The target was an HTH lacI-type domain-containing protein from Bacteroidota.

Target sequence: MKYTTIIDIAQTLGISKSTVSRALRGDNQNVSKETKQKILAMAEKMGYTRNELAVNLRRQSTRTIGIVVPELQTPFYMNFIACAQQELNKEGYRIILAQSDENPDIELSNLQMFQDCRVEGILISVCHTKRNLEIYQRIIKKRHTYGIL

Starting antibody Fv, numbered sequentially along each chain: VH: EVQLQESGPSLVKPSQTLSLTCSVTGDSITSDYWSWIRKFPGNKLEYMGYITKSGRAYYHPSLKSRISITRDTSKNQYYLQLNSVTTEDTATYYCASGGLDVWGAGTTVTVSS VL: DIVLTQSPATLSVTPGDSVSLSCRASQSLYINLHWYQQKSHESPRLLIKYATIRLSGIPSRFSGSGSGTDFTLSINSVETEDFGMYFCQQSPVRNYTFGGGTKLEIK

The two are predicted to dock like this:
């Protein structure tokens, strides 16, 4: 599938690539309001879609929240996940859901997977605090934001 | 100090149900999760499954159709049932605490006609 | 299923030797690998949890290392009480598996 590029928009409008790039990033200080509106209108007309993966790498953000629950048989966890997904979607976040089967070892493995996926935050309902407190404290001290249910 | 002790028959006939008891002392069985493991002749270990603090049981997929793990909190015991046994189920059976840091002494079960 | 391959199958050593036992996983375990010792006529004994964490009461000559797929149990200056079987075990999913074991025996 062929995509419209910043170069294509710039050539069509007769302006520089850097001006198009600034307008598409939302830079209001270096592009006039009229020029920005022209660029946005032409991008829409030509079917320009920003590559969300490349944008995420530039922002160093995944817009992803990890959620770990012990199990999915209880309505409480199902309702919590549904509500959390709705609220996170409003803020442009997506979720990765994992189930620990009430096993602290599986819970830890899920946290490690979220770290590898570079999630921005983790919501967790811990299933057993007695066994792995020291390991969880070591993991929680990493750079991620944690919410504990 | 937590201690676990297995009990049950040492001989079971093919096609019958193997039933074992694990008695736990030194802790409540509702404070942790608890496991069953077996060791075959030839030193192969197999994890069979566990029962959680909430009383739900989880099983190794290869055994799911014929295994049951249950408990009686008033007796501080948990149980293994393995249905439709064959000679290939001959093993030493262990109960163990959740992190496998405390094990029972083991009980050897032979399946033979 | 996750397969754990332990090597060597048998390791013959003289007391005082330092040794390393290998466990390789068919897929990444992160740090979710544990080491057990089982002597003749005894139940297994957990030595190392989560690849590197030695349990209380385990002698300091035992240490664990590795992550992902390659894990090592090291015994610095083997003592006569250390002879027996050593097993690794994985825990990132509920269908846990054990390695086939390494026998540590006197030369």
């Amino acid at each position: 599938m062929k995509y419209t590029t910043i170069i294509d928009i710039a050539q069509t409008l007769g302006i520089s690539k850097s001006t198009v790039s600034r307008a598409l990033r939302g830079d209001n200080q270096n592009v006039s309001k009229e020029t920005k509106q022209k660029i946005l209108a032409m991008a829409e007309k030509m079917g320009y879609t920003r590559n969300e993966l490349a944008v995420n790498l530039r922002r160093q953000s995944t817009r992803t929240i990890g959620i770990v629950v012990p199990e999915l048989q209880t309505p409480f966890y199902m309702n919590f996940i549904a509500c959390a997904q709705q609220e996170l979607n409003k803020e442009g976040y997506r979720i990765i859901l994992a189930q620990s089967d009430e096993n602290p070892d599986i819970e830890l493995s899920n946290l490690q997977m979220f770290q590898d996926c570079r999630v921005e935050g983790i919501l967790i309902s811990v299933c057993h605090t007695k066994r792995n407190l020291e390991i969880y404290q070591r993991i929680i001290k990493k750079r991620h934001t944690y919410g504990i249910l | 100090e937590v201690q676990l002790q297995e009990s049950g028959p040492s001989l079971v006939k093919p096609s019958q149900t193997l039933s074992l008891t694990c008695s736990v002392t030194g802790d409540s069985i509702t404070s942790d999760y608890w496991s069953w493991i077996r060791k075959f002749p030839g030193n192969k270990l197999e994890y069979m499954g566990y029962i959680t603090k909430s009383g739900r049981a989880y099983y190794h997929p290869s055994l799911k159709s014929r295994i049951s793990i249950t408990r009686d909190t008033s007796k501080n015991q948990y149980y293994l049932q393995l249905n439709s046994v064959t000679t290939e189920d001959t093993a030493t059976y262990y109960c163990a605490s959740g992190g496998l840091d405390v094990w029972g002494a083991g009980t050897t079960v032979t399946v033979s006609s | 299923d996750i397969v754990l391959t332990q090597s060597p199958a048998t390791l013959s050593v003289t007391p005082g030797d330092s040794v390393s036992l290998s466990c390789r996983a068919s897929q990444s375990l992160y740090i979710n690998l544990h080491w057990y010792q089982q002597k003749s006529h005894e139940s297994p004994r957990l030595l190392i949890k989560y690849a590197t964490i030695r349990l209380s009461g385990i002698p300091s000559r035992f240490s664990g290392s590795g992550s992902g797929t390659d894990f090592t149990l090291s015994i610095n200056s083997v003592e006569t009480e250390d002879f027996g079987m050593y097993f690794c075990q994985q825990s990132p999913v509920r269908n846990y598996t054990f390695g086939g074991g390494t026998k540590l025996e006197i030369k």

All structures here were predicted, and each effect reflects a model's score for the interface rather than a measurement.

The first design combined H:D27S+L:Y50K (H: and L: mark the heavy and light chains; target residues have no prefix). H:D27 had no stable contact, while L:Y50 hydrogen-bonded to D105 and lay against L108 and I135. The predicted effect was neutral, so the start remained the working design. Lysine kept only the L108 contact, suggesting that the tyrosine's other interactions were dispensable.

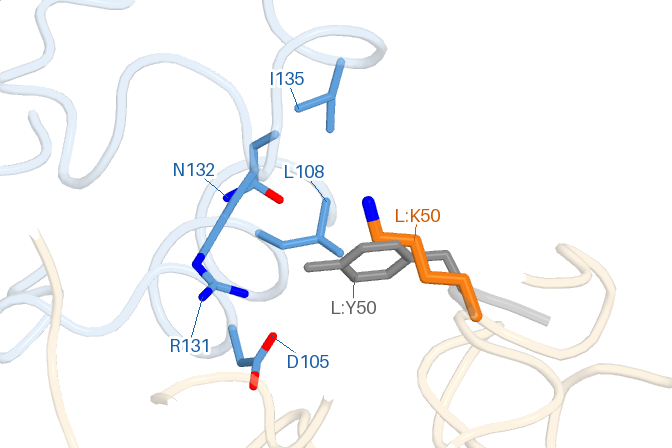
L:Y50K near D105, L108 and I135, with the old side chain gray, the new one orange and target residues blue. Each close-up shows one of several predicted models, with close polar atoms joined by dashes; only those that persist from model to model count as bonds in the text.

Next came H:I29V+H:T52A. H:I29 made no lasting contact, and H:T52 both touched and hydrogen-bonded to E102. This pair was superior by the score and became the working design. Alanine still rested against E102, while H:Y58 supplied a hydrogen bond to it and H:Y33 gained one to D105. The smaller side chain may have let its neighbors settle closer, though neither mutation was tested alone.

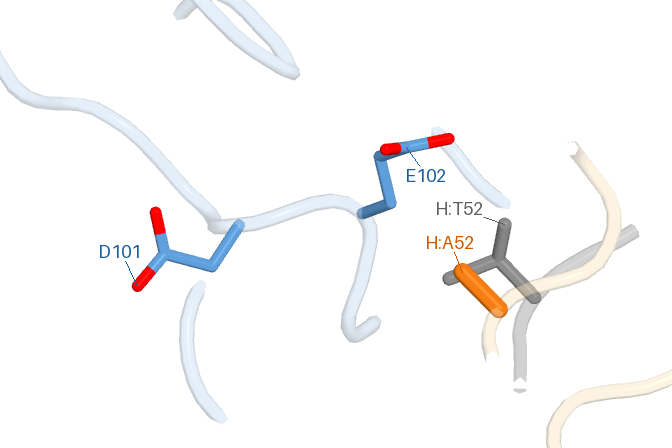
H:T52A beside D101 and E102.

H:Y33T+H:Y50K replaced two tyrosines. H:Y33 had covered N103 and P104 and hydrogen-bonded to N103 and D105, while H:Y50 touched N103 and bonded to the D101 backbone. The score was essentially unchanged, and the working design stayed. The antibody adopted a different pose, with both new residues bonding to H128, so the tie said little about the tyrosines' value in the original arrangement.

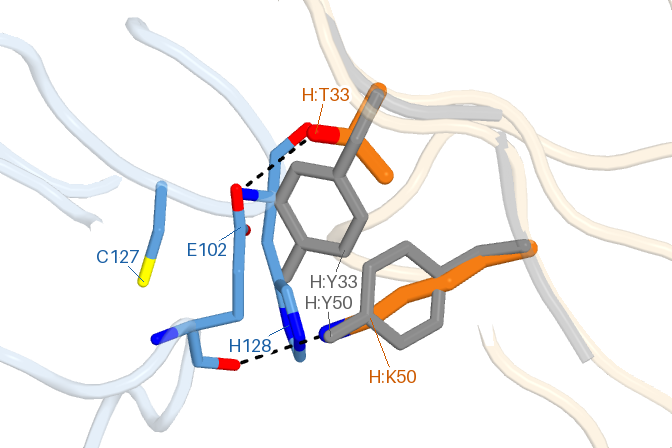
H:Y33T+H:Y50K near E102, C127 and H128, with the old binder laid onto the new pose.

In H:K53V+L:Y50H, the lysine had only grazed C127 and H128, and the tyrosine was the one spanning D105, L108 and I135. The predicted effect was positive, and both mutations were carried forward. Valine still only brushed the target, histidine kept the L108 contact, and H:Y33 now leaned on R131. Removing a positive charge from the side facing H128 and R131 may have helped, but the contacts offered no clear explanation.

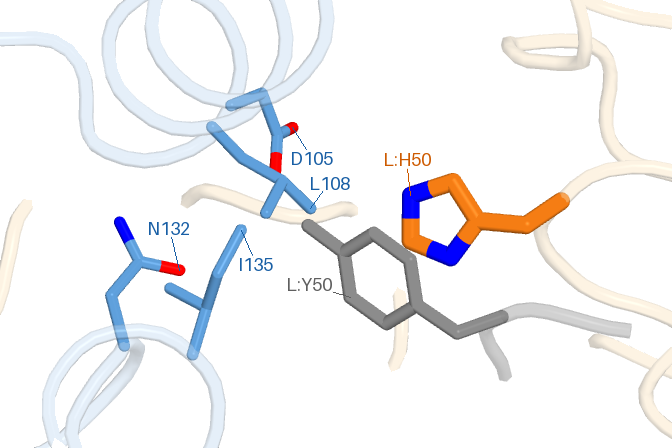
L:Y50H beside D105, L108 and I135.

H:D32T+H:R56N removed two charges. H:D32 had formed a salt bridge with R131 and a hydrogen bond to H128, while H:R56 paired with E102 and bonded to Q73. The design proved inferior by the score and was dropped. Asparagine still hydrogen-bonded to E102, but threonine hardly reached R131. The H:S31 bond to H128 and the H:D101 salt bridge to R131 also disappeared. Losing complementary charge was a plausible cause.

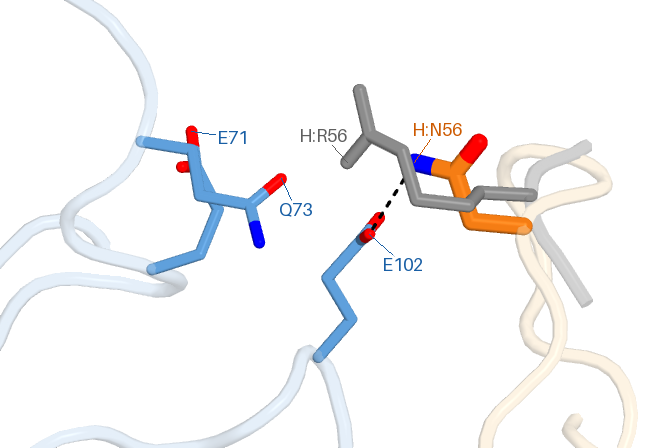
H:R56N near E71, Q73 and E102.

H:G98L+L:I31V altered a CDR-H3 glycine that skimmed D105 and R131 and an isoleucine at the edge of Q112. Here the predicted effect was strongly negative. Valine made no stable contact, and leucine pressed against P104 while H:Y33 lost its N103 packing and D105 bond. A bulky side chain where glycine had none probably crowded that tyrosine out of place.

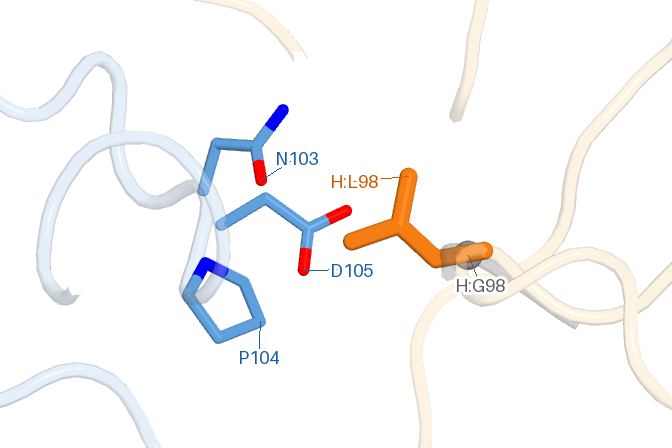
H:G98L beside N103, P104 and D105.

H:D32Q+L:N32H changed the aspartate holding H128 and R131, along with an asparagine bonded to Q112. By the score, the result was inferior to the working design. Histidine lay against S109 instead, and glutamine scarcely touched R131. The supporting H:S31 and H:D101 interactions vanished as they had with threonine, hinting that a neutral polar group could not replace the acid.

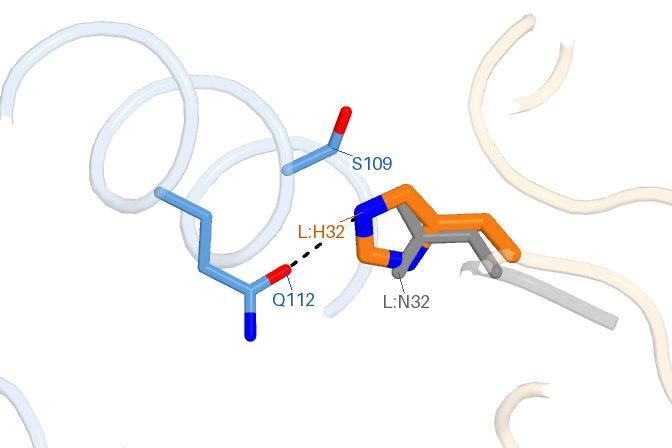
L:N32H near S109 and Q112.

With H:Y33F+L:V93P, the mutations fell on the tyrosine that covered N103, P104 and R131 and bonded to D105, and on a valine just reaching I106. The predicted effect was negligible, and neither was kept. Phenylalanine preserved the packing without the hydrogen bond, and proline stayed peripheral. The ring therefore seemed to matter more than its hydroxyl.

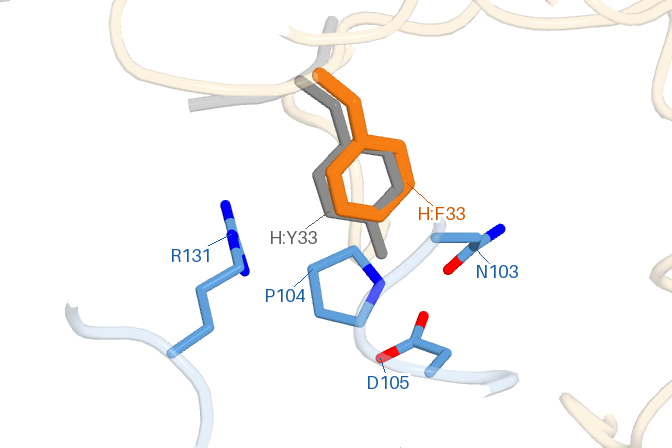
H:Y33F against N103, P104, D105 and R131.

H:Y50W+H:S97N followed. H:Y50 had bonded to the D101 backbone and touched N103, whereas H:S97 sat at the fringe of R131. The combination was far inferior by the score. Tryptophan lay against D101 and N103 without the hydrogen bond, and asparagine found no partner. A well-placed hydroxyl may have been worth more here than a larger ring, though H:S97N could share the blame.

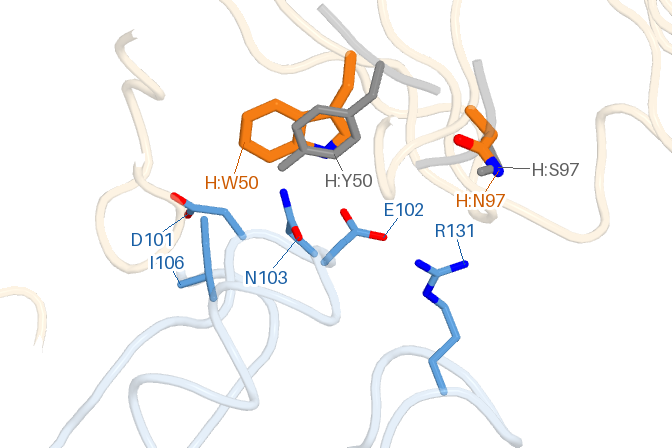
H:Y50W+H:S97N near D101, N103 and R131.

H:V53I+H:R56Y enlarged the valine near C127 and H128 and exchanged the arginine that engaged Q73 and E102. A large negative effect was predicted. Tyrosine barely reached E102, isoleucine made only glancing contacts, and both H:S31 and H:D32 lost their bonds to H128. The missing positive charge beside E71 and E102 likely hurt, and the extra bulk may have disturbed the H128 loop.

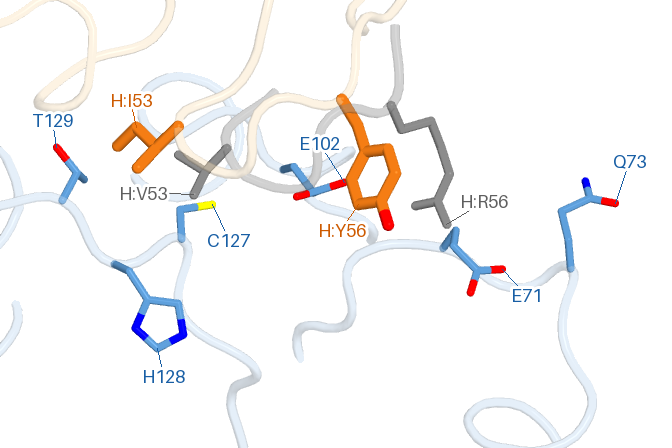
H:V53I+H:R56Y near E71, E102, C127 and H128.

H:Y33W+L:N95P returned to the tyrosine over N103, P104 and R131, with its bond to D105, and changed an asparagine with no stable target contact. The predicted effect was positive, making this the working design. Tryptophan spread across N103, P104 and D105. H:V53 now rested on H128, H:R56 paired with E71, and L:Y30 bonded to the M113 backbone, although L:Y30 and L:N32 lost contacts with Q112. The broader ring may have fitted this surface better, or proline may have stiffened CDR-L3 without touching the target.

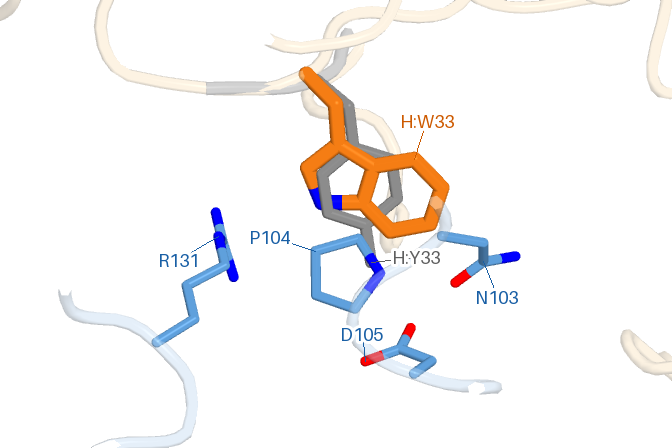
H:Y33W over N103, P104 and D105.

H:Y50I+L:S91R replaced the tyrosine bonded to the D101 backbone and a serine lightly touching N103 and I106. This design scored as markedly inferior. Arginine formed a salt bridge with D105, but L:K49 lost its own, and L:I31 came away from S109 and Q112. The new bridge apparently just displaced an existing one, while isoleucine could not supply the tyrosine's hydrogen bond.

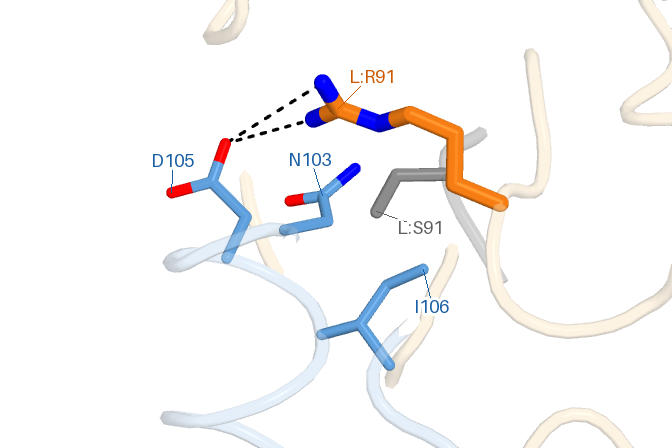
L:S91R near N103, D105 and I106.

H:W33I+L:Y30N removed two aromatics: the tryptophan on N103, P104 and D105, and the tyrosine that lay against M113 and bonded to its backbone and to D116. The predicted effect was sharply negative. Isoleucine retained N103 and P104, asparagine held nothing, and the pose shifted, with H:S31 and H:D32 losing their H128 bonds. The smaller side chains probably could not brace this pose.

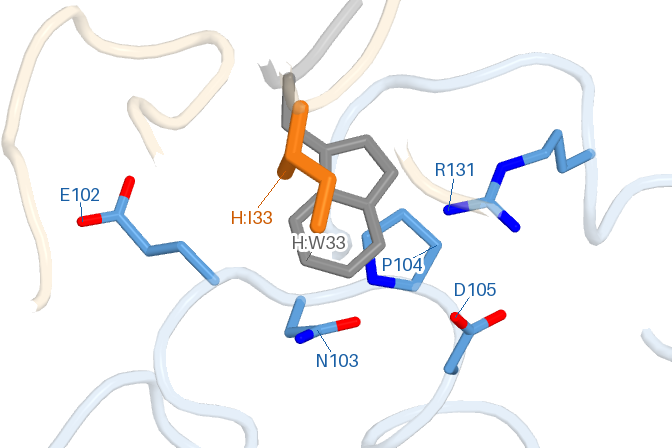
H:W33I near N103, P104 and D105.

L:Y30K+L:H50Y changed that same tyrosine at M113 and D116, plus the histidine that touched D105 and L108 and bonded to the D105 backbone. The score rated it far inferior. Lysine paired with D116 but left M113. The restored tyrosine bonded to D105 and reached L108, I135 and I139, while L:I31 and L:N32 lost S109. Since earlier designs had tolerated L:Y50, losing the L:Y30 ring looked the likelier cause.

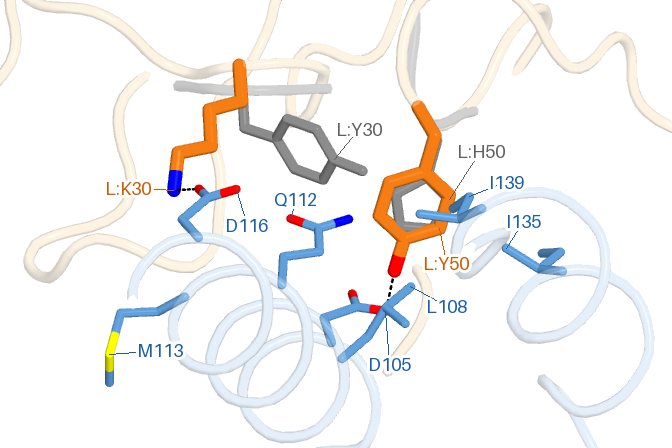
L:Y30K+L:H50Y near D105, L108, M113 and D116, with the old binder laid onto the new pose.

H:D32F+H:S97T exchanged the aspartate bound to H128 and R131 and the serine bordering R131. Its predicted effect was negative. Phenylalanine merely brushed T129, threonine made no stable contact, and the H:S31 bond to H128 was lost. Like the polar replacements, an aromatic ring seemed a poor substitute for the acid.

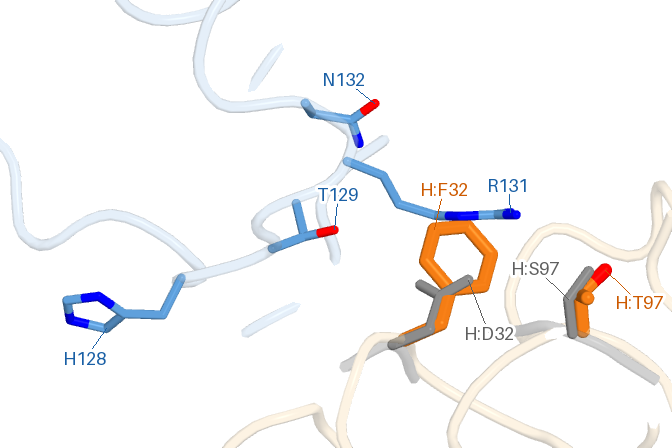
H:D32F+H:S97T near H128, T129 and R131.

The best design overall carried H:I29V+H:T52A+H:K53V+H:Y33W+L:Y50H+L:N95P. It was far superior to the start by the score, though its predicted interface was only moderately confident.

Final sequence: VH: EVQLQESGPSLVKPSQTLSLTCSVTGDSVTSDWWSWIRKFPGNKLEYMGYIAVSGRAYYHPSLKSRISITRDTSKNQYYLQLNSVTTEDTATYYCASGGLDVWGAGTTVTVSS VL: DIVLTQSPATLSVTPGDSVSLSCRASQSLYINLHWYQQKSHESPRLLIKHATIRLSGIPSRFSGSGSGTDFTLSINSVETEDFGMYFCQQSPVRPYTFGGGTKLEIK

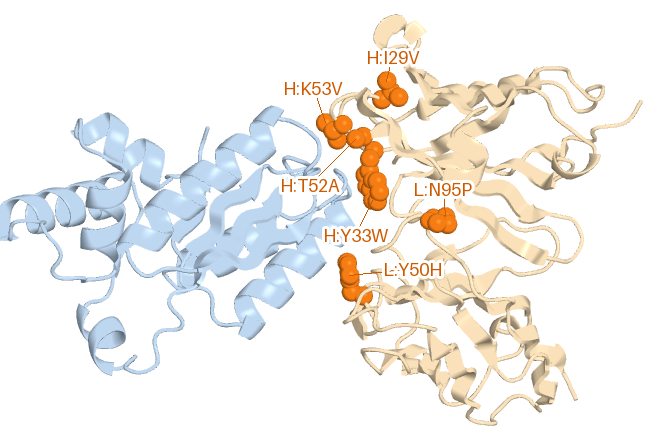
The final complex, with the target pale blue, the binder pale orange and side chains that differ from the start as orange spheres.

Because the mutations came in pairs, each position's role remained an inference. The predictions favored an acid at H:32 facing H128 and R131, arginine at H:56 near E71 and E102, and a broad aromatic at H:33 over N103, P104 and D105. They also favored tyrosines able to bond to the target backbone, at H:50 for D101 and at L:30 for M113. Alanine at H:52, valine at H:53 and histidine at L:50 suited the best design.

The changes to avoid, by these predictions, were neutralizing H:D32 or H:R56, adding bulk at H:G98 or L:S91, and giving up either tyrosine in this pose. Designs that gained a salt bridge while losing established packing and hydrogen bonds scored far lower.